Redesigning a nanobody against a bacterial DUF739 protein

The nanobody in this tutorial covers a mixed surface on a bacterial DUF739 domain-containing protein. Part of it is a largely hydrophobic patch formed by helices, and beside that lie a polar, charged loop and residues from both ends of the target chain. All structures and binding effects described here are computed, and however plausible they look, none has been measured.

Target sequence: MFDYSKLEGKITEVYRTQYKFAEVLGISKASISAKLNNKTDFTQKEICDSLRLLKIPESEVYSYFFKTKV

Starting nanobody: EVQLLESGGGEVQPGGSLRLSCAASGSTSRIYAMSWYRQAPGKQREWVSTILRGGGTFYAESVKGRFTISRDNAKNTLYLQMSSLRAEDTAVYYCARVERPSDGGDRLILYWGQGTLVTVKP

The predicted pose of the binder on its target:
Amino acid sequence: MFDYSKLEGKITEVYRTQYKFAEVLGISKASISAKLNNKTDFTQKEICDSLRLLKIPESEVYSYFFKTKV
Amino acid sequence: EVQLLESGGGEVQPGGSLRLSCAASGSTSRIYAMSWYRQAPGKQREWVSTILRGGGTFYAESVKGRFTISRDNAKNTLYLQMSSLRAEDTAVYYCARVERPSDGGDRLILYWGQGTLVTVKP
């Protein structure tokens, strides 16, 4: 299970809400909720767009998208 | 269910190259990502690189431009081509595979290999 806590913090910092982030990412409110709750996956396009929209360097992608909970 | 076996480690001089392989066996359901990690003596395991099901690749800053992750789906094998090796690359390298449950559950399944040692002698 991926730990999205850092991603959620960055979304709040830049867009204030997950739903606003979903809007700019081009996905539904239900879709962003499912992804952040590990019910569905972020696609390659969604990860790359997220890095661009949140201004996250590619070198930090692990911390935001691939860090696992223990 | 899934077993991962790394190979290709060894001893090299600085500036040298190695190619690591990770063969997977067993029936696989839905692969989300395959990754390389490494752990140097006395340090925490650190992420090196990931390749997604769709082919997208990501690299840690410390290896970007020197390492290339790839896979061969027909052989069910993950690769890491390492070039311009440095003493700080000395570590046990682990492959990892992340799969989605076939039943649509909300957990990802993480499998680890046993590791292969890479030593870059000063």

Residues are numbered sequentially along each chain, with no antibody numbering scheme. In the starting model, the nanobody meets the helical patch with framework residues Y37 and W47 and CDR2 residues T50, L52 and F58. Its Y32, in CDR1, lies against target F2 and D41. CDR3 reaches target F2 and T68 and forms salt bridges with K39 and D41. Each step makes one or more swaps in the current lead, the best design so far, and is judged against it.

Step 1. F58L/L108I changes two hydrophobic residues of the nanobody. F58 rests against target I47, C48, E58, V61 and F66, while L108, in CDR3, touches target F2. The pair comes out behind in the prediction, and the model cannot place the variant reliably. Leucine may fill the helical patch less well than a flat aromatic ring, but either swap could be responsible.

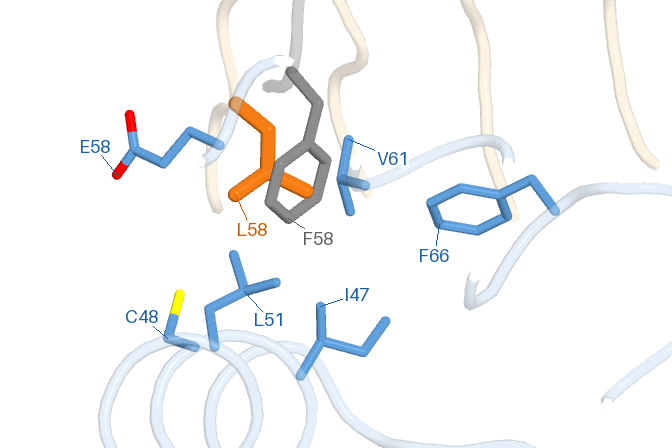
F58L among target I47, C48, E58, V61 and F66, with the old side chain in gray, the new one in orange and target residues in blue. The close-ups each come from a single predicted structure, whose polar contacts are dashed; the discussion ignores those that don't recur across predictions.

Step 2. Y32V/F58N replaces the ring on the helical patch along with Y32, which contacts target F2 and D41 and hydrogen bonds to the backbone of F42. The predicted effect is negative, and the binding geometry becomes uncertain. Valine has no hydroxyl for that hydrogen bond, and asparagine brings a polar amide to mostly oily surroundings, so both are plausible causes.

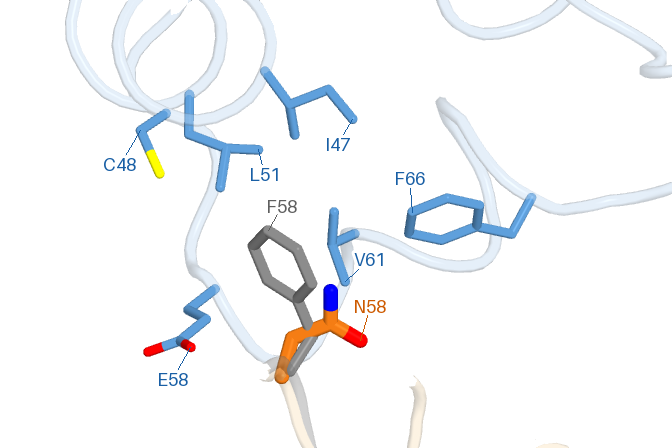
F58N laid onto the earlier design's pose, near target I47, C48, V61 and F66.

Step 3. F58V alters only the residue that spans target I47, C48, E58, V61 and F66. It underperforms in silico, with no dependable pose to inspect. This time the loss belongs to position 58, probably because a short, branched valine cannot reach across the surface that phenylalanine covers.

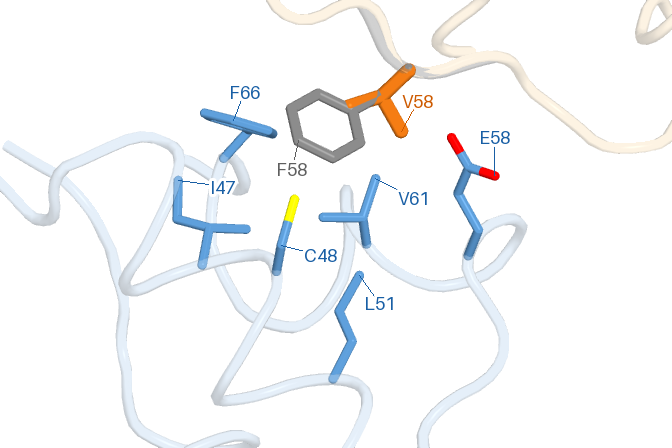
F58V superimposed on the earlier design's pose, with target I47, C48, V61 and F66.

Step 4. Y32H/R107L swaps the tyrosine next to target F2, D41 and F42, together with a CDR3 arginine that only grazes target N38. The variant scores below the current lead. Its placement is too uncertain to show new contacts. The shorter histidine might miss the backbone hydrogen bond, though its effect cannot be separated from that of R107L.

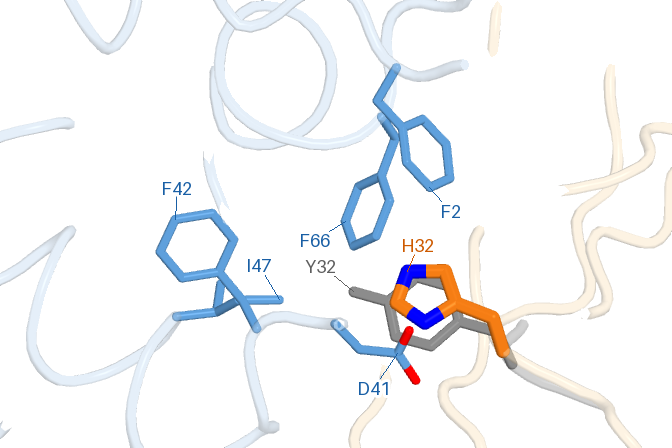
Y32H beside target F2, D41 and F42.

Step 5. V98R puts a long, charged side chain in CDR3, where valine touches target F2. The prediction puts it behind and yields no trustworthy arrangement of the two proteins. A likely explanation is that arginine is too large for the space by the target's aromatic ring, where its charge would also be costly to shield from water.

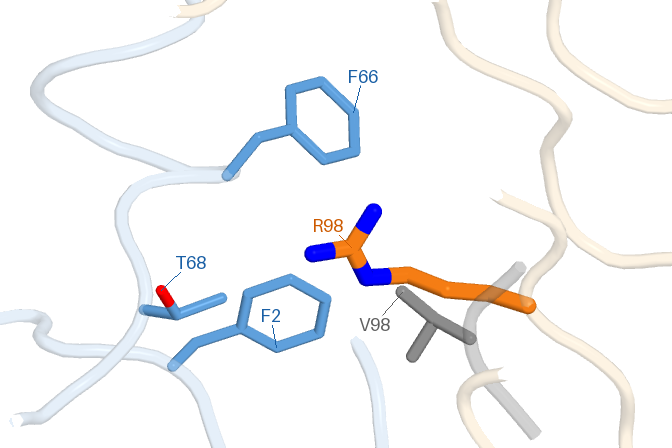
V98R with target F2, F66 and T68.

Step 6. F58Y adds a hydroxyl to the nanobody ring that lies among target I47, C48, E58, V61 and F66. The predicted effect is negative, and the pose is again unresolved. Being aromatic is evidently not enough here: the hydroxyl may crowd the patch or be buried without a partner. The starting design remains the current lead.

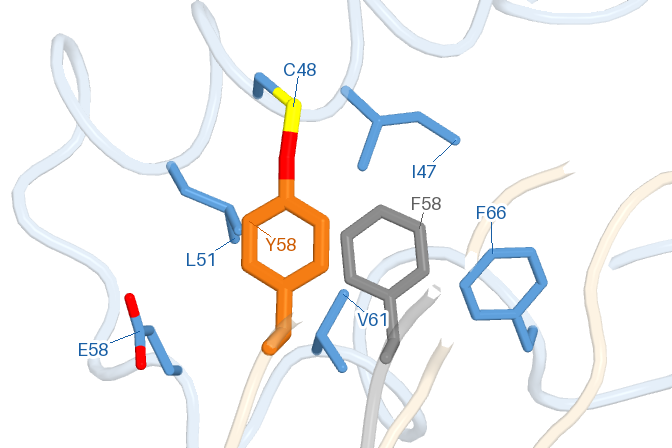
F58Y among target I47, C48, L51, E58, V61 and F66.

Step 7. A33S adds a hydroxyl to a CDR1 alanine that has no consistent contact with the target. It outperforms the current lead in silico by a wide margin. The serine itself only brushes target F2, but contacts change around it. Nanobody R53 gains a salt bridge to target D41, nanobody W47 reaches F66, and nanobody Y37 trades Y62 for T68. Meanwhile Y32 gives up target F2 and its hydrogen bond to F42. The serine probably acts indirectly, by changing how its neighbors settle onto the target. A33S is carried forward.

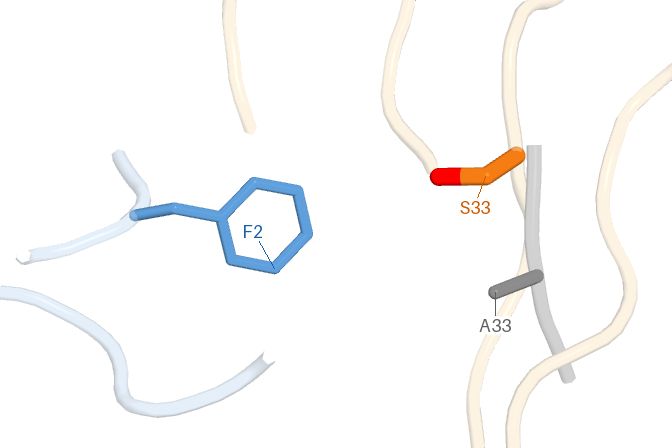
A33S next to target F2.

Step 8. I31P/I109E replaces two nanobody isoleucines: I31, in CDR1, makes no lasting target contact, and I109, in CDR3, just skims target M1. The pair comes out ahead in the prediction. P31 still has no regular partner and E109 still only skims M1, so the contacts do not explain the gain. Proline might stiffen CDR1, or a polar residue might suit position 109, but neither swap can be credited alone. Both join A33S in the current lead.

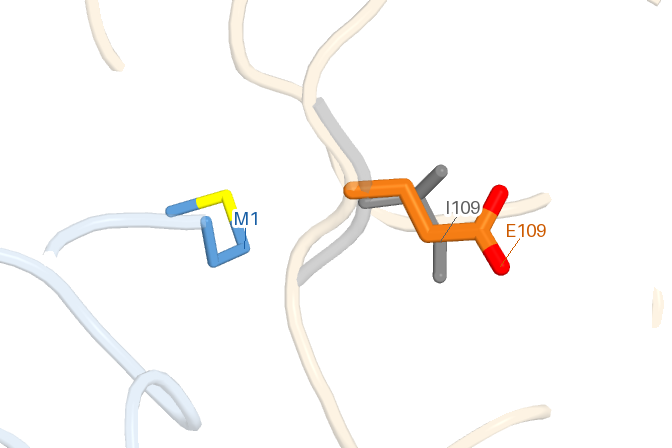
I109E near target M1.

Step 9. Y32P removes the tyrosine ring, which in the current lead leans on target D41. The swap has a negative predicted effect. Proline still touches D41, while nanobody L52 gains contact with target I47 and nanobody D106 loses its close fit against K39. A second consecutive proline may restrict CDR1 in a way that disturbs the wider interface.

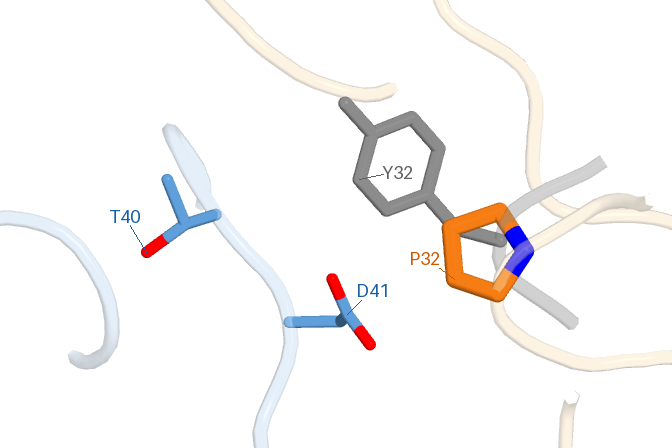
Y32P alongside target T40 and D41.

Step 10. D106L/L110W changes two CDR3 residues. D106 lies against target K39 and forms a salt bridge with it, and L110 touches target M1 and T68. The variant falls far behind in the prediction. L106 cannot pair with the lysine's charge and hardly reaches it. W110 keeps M1 and T68 and adds F2, but nanobody V98 and L108 both lose M1. The missing salt bridge and crowding by tryptophan could each contribute. A larger residue can gain contacts while its neighbors lose theirs.

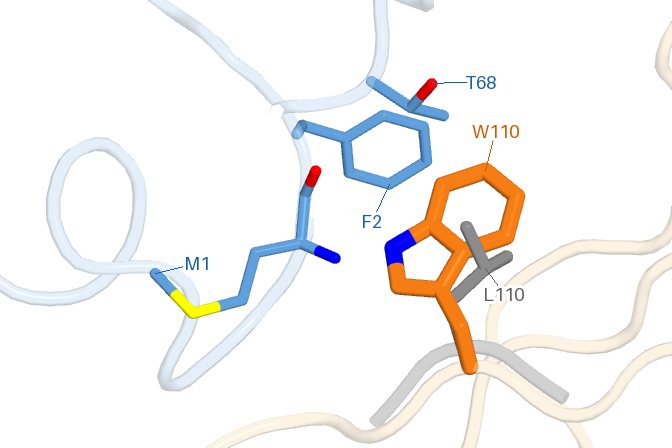
L110W with target M1, F2 and T68.

Step 11. L108H replaces a leucine that now nestles against target M1, N38, K39 and T40, with a hydrogen bond between its backbone and that of N38. It underperforms heavily in silico. Histidine instead touches target F2 and hydrogen bonds to D41, and the pose shifts. Nanobody Y32 and Y37 return to their starting contacts, Y37 loses target T68 and its hydrogen bond to the F66 backbone, and W47 loses F66. Leucine appears to hold CDR3 against the target loop, supporting an arrangement worth more than the new hydrogen bond.

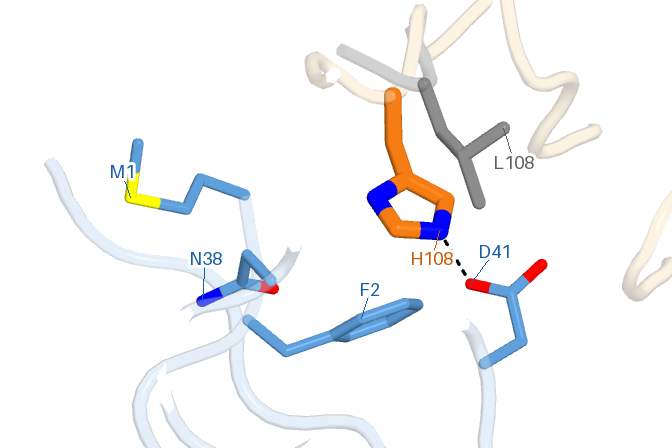
L108H with the old binder laid onto the new pose, showing target M1, F2, N38 and D41.

Step 12. T50F/L108E changes the same loop-contacting leucine and also T50, a CDR2 residue against target F66. The predicted effect is strongly negative, and no reliable complex emerges. Phenylalanine may be too bulky for the threonine's place, while glutamate would bring a negative charge near target M1 and the acidic D41. Their shares in the loss are unknown.

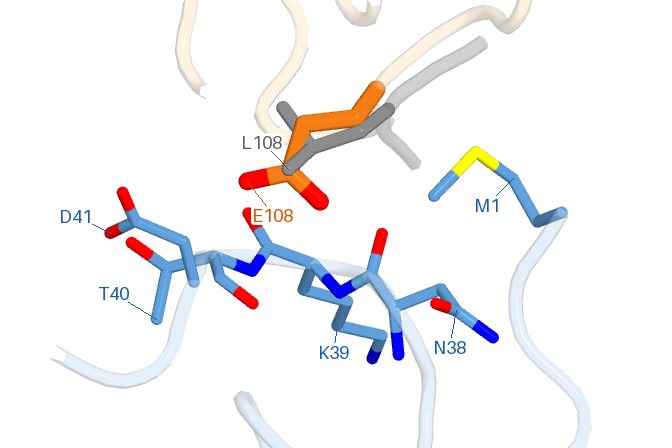
L108E laid onto the earlier design's pose, with target M1, N38, K39, T40 and D41.

Step 13. R107H/L108V alters adjacent CDR3 residues. In the current lead, R107 hydrogen bonds to the backbone of target N37, and L108 spans M1 and N38 through T40. The variant scores far below that design. H107 only grazes N38, V108 retains just M1, and both hydrogen bonds are gone. Nanobody V98 also loses M1, and new contacts from CDR2 to target Q44 and E58 do not compensate. The two shorter side chains seem unable, as a pair, to keep hold of the target loop.

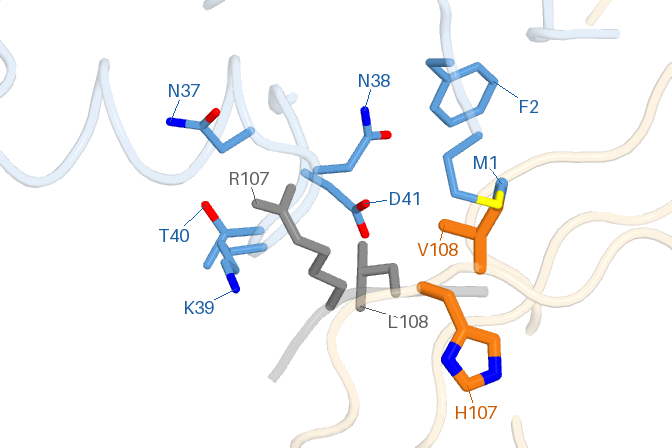
R107H/L108V beside target M1, F2 and the stretch from N37 to D41.

Step 14. Y32Q/R107L replaces the tyrosine on target D41 and the arginine bonded to target N37. It comes out far behind in the prediction. Q32 hydrogen bonds to D41, and L107 rests on K39 with no bond to N37. Elsewhere, nanobody R53 loses its salt bridge to D41 and nanobody Y37 loses T68. Glutamine may compete with R53 for the aspartate, but losing the arginine could matter as much.

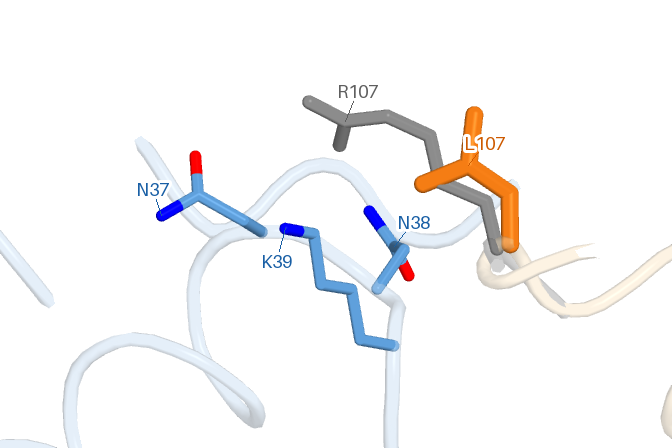
R107L near target N37, N38 and K39.

Step 15. E109P introduces proline at a nanobody position that makes only glancing contact with target M1. The predicted effect is large and negative. That light contact persists, yet nanobody V98, D106 and Y37 no longer sit snugly against target M1, K39 and T68, respectively. Some starting contacts return, including the salt bridge from nanobody R100 to target D41. Proline restricts the backbone and lacks an amide hydrogen, so it probably distorts CDR3 between L108 and L110.

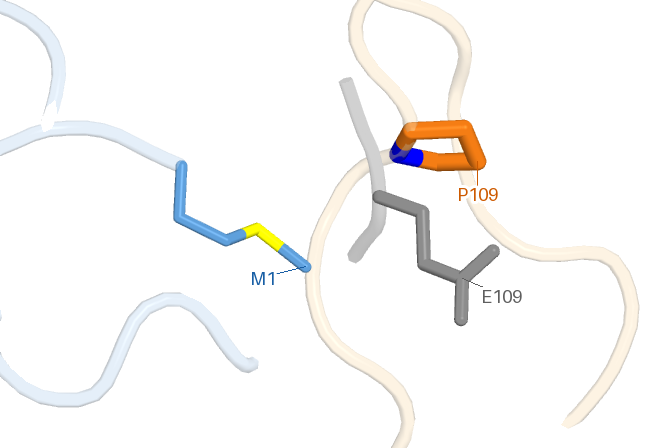
E109P next to target M1.

Step 16. D106W exchanges the aspartate paired with target K39 for a large aromatic residue. The variant underperforms in silico. Tryptophan still lies against the lysine but cannot form a salt bridge, and the bridge from nanobody R53 to target D41 also disappears. This suggests that the charge at position 106 matters more than the area it covers, consistent with step 10.

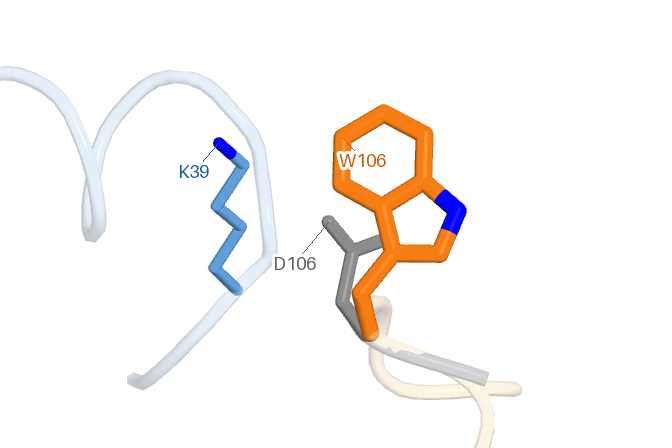
D106W beside target K39.

Step 17. L110Y places a tyrosine where the CDR3 leucine meets target M1 and T68. It scores far below the current lead, and the model finds no convincing placement for it. Together with the tryptophan variant in step 10, this suggests that the space by the target's chain ends suits a medium aliphatic side chain better than a bulky ring.

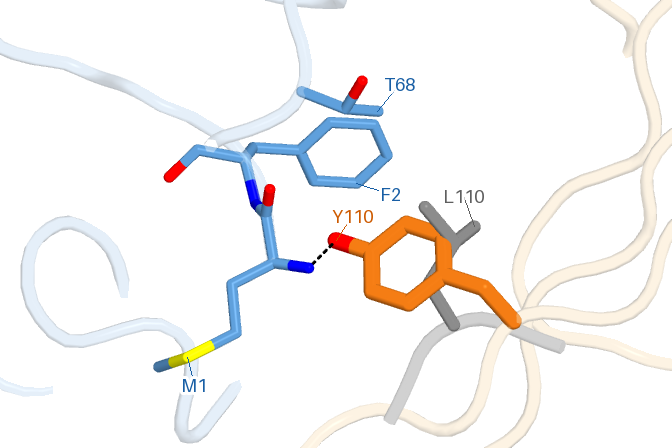
L110Y with target M1, F2 and T68.

Step 18. E109Q removes the charge from the glutamate at the fringe of target M1 while keeping its approximate shape. The prediction is essentially unchanged, and the current lead keeps E109. Glutamine touches M1 just as lightly. Negative charge therefore seems unnecessary here, which supports reading the loss with proline as a backbone effect.

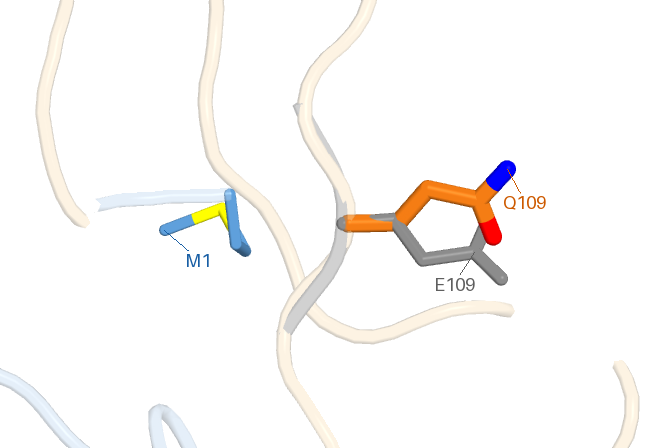
E109Q near target M1.

Step 19. L52K puts a lysine in CDR2, where leucine lies against target Q44. The predicted effect is sharply negative, with no pose dependable enough to interpret. Although Q44 is polar, hydrophobic target residues I47 and F66 are close by, so the lysine's charge may end up partly buried with nothing to balance it.

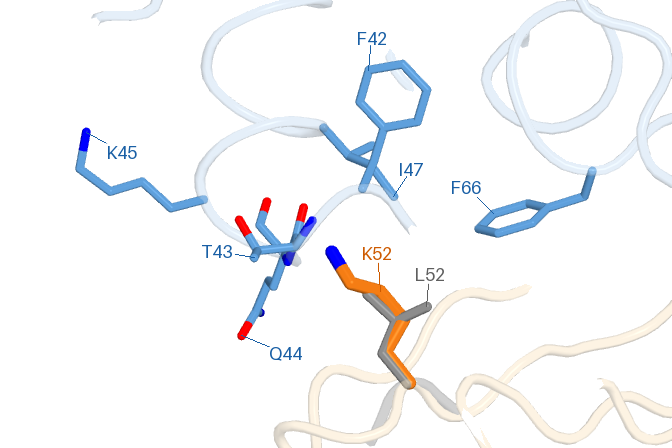
L52K laid onto the earlier design's pose, near target F42, Q44, K45, I47 and F66.

The best design overall is I31P/A33S/I109E, which comes out far ahead of the starting nanobody in the prediction and has a confidently modelled interface.

Final nanobody: EVQLLESGGGEVQPGGSLRLSCAASGSTSRPYSMSWYRQAPGKQREWVSTILRGGGTFYAESVKGRFTISRDNAKNTLYLQMSSLRAEDTAVYYCARVERPSDGGDRLELYWGQGTLVTVKP

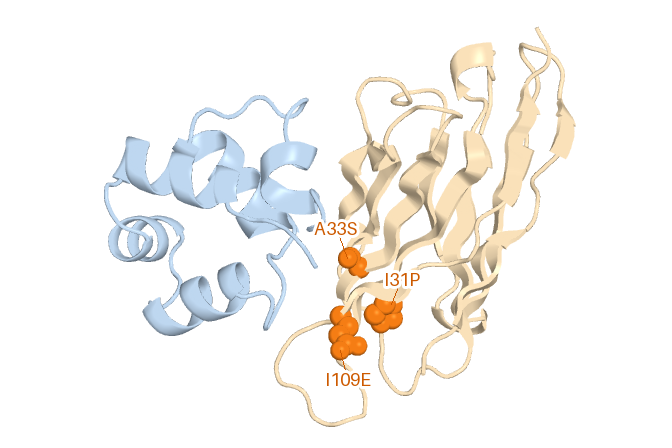
The whole final complex, with the target in pale blue, the nanobody in pale orange and the side chains changed by I31P/A33S/I109E as orange spheres.

On this target's helical patch, the predictions favor closely fitted, uncharged side chains. Nanobody F58 covers target Q44, I47, C48, V61 and F66, supported by W47, T50 and L52, while Y37 hydrogen bonds to the F66 backbone. Phenylalanine is preferred at position 58 over both valine and tyrosine, and leucine at 52 over lysine. Near the target's chain ends, the predictions favor aliphatic residues of modest size, V98 and L110, over arginine at 98 or a large ring at 110.

Along the target's polar loop, the favored design keeps L108 against N38 through T40 and Y32 against D41. It also matches charges, with nanobody D106 facing target K39 and R53 facing D41, while R100 and R107 hydrogen bond to the target backbone. Histidine at 108, tryptophan at 106 and proline at 32 or 109 are each disfavored. The predicted gains come from positions that scarcely meet the target: serine at 33, and proline at 31 combined with glutamate at 109, where glutamine does about as well. Among the swaps tried, the predictions favor preserving the main contact residues and adjusting those beside them.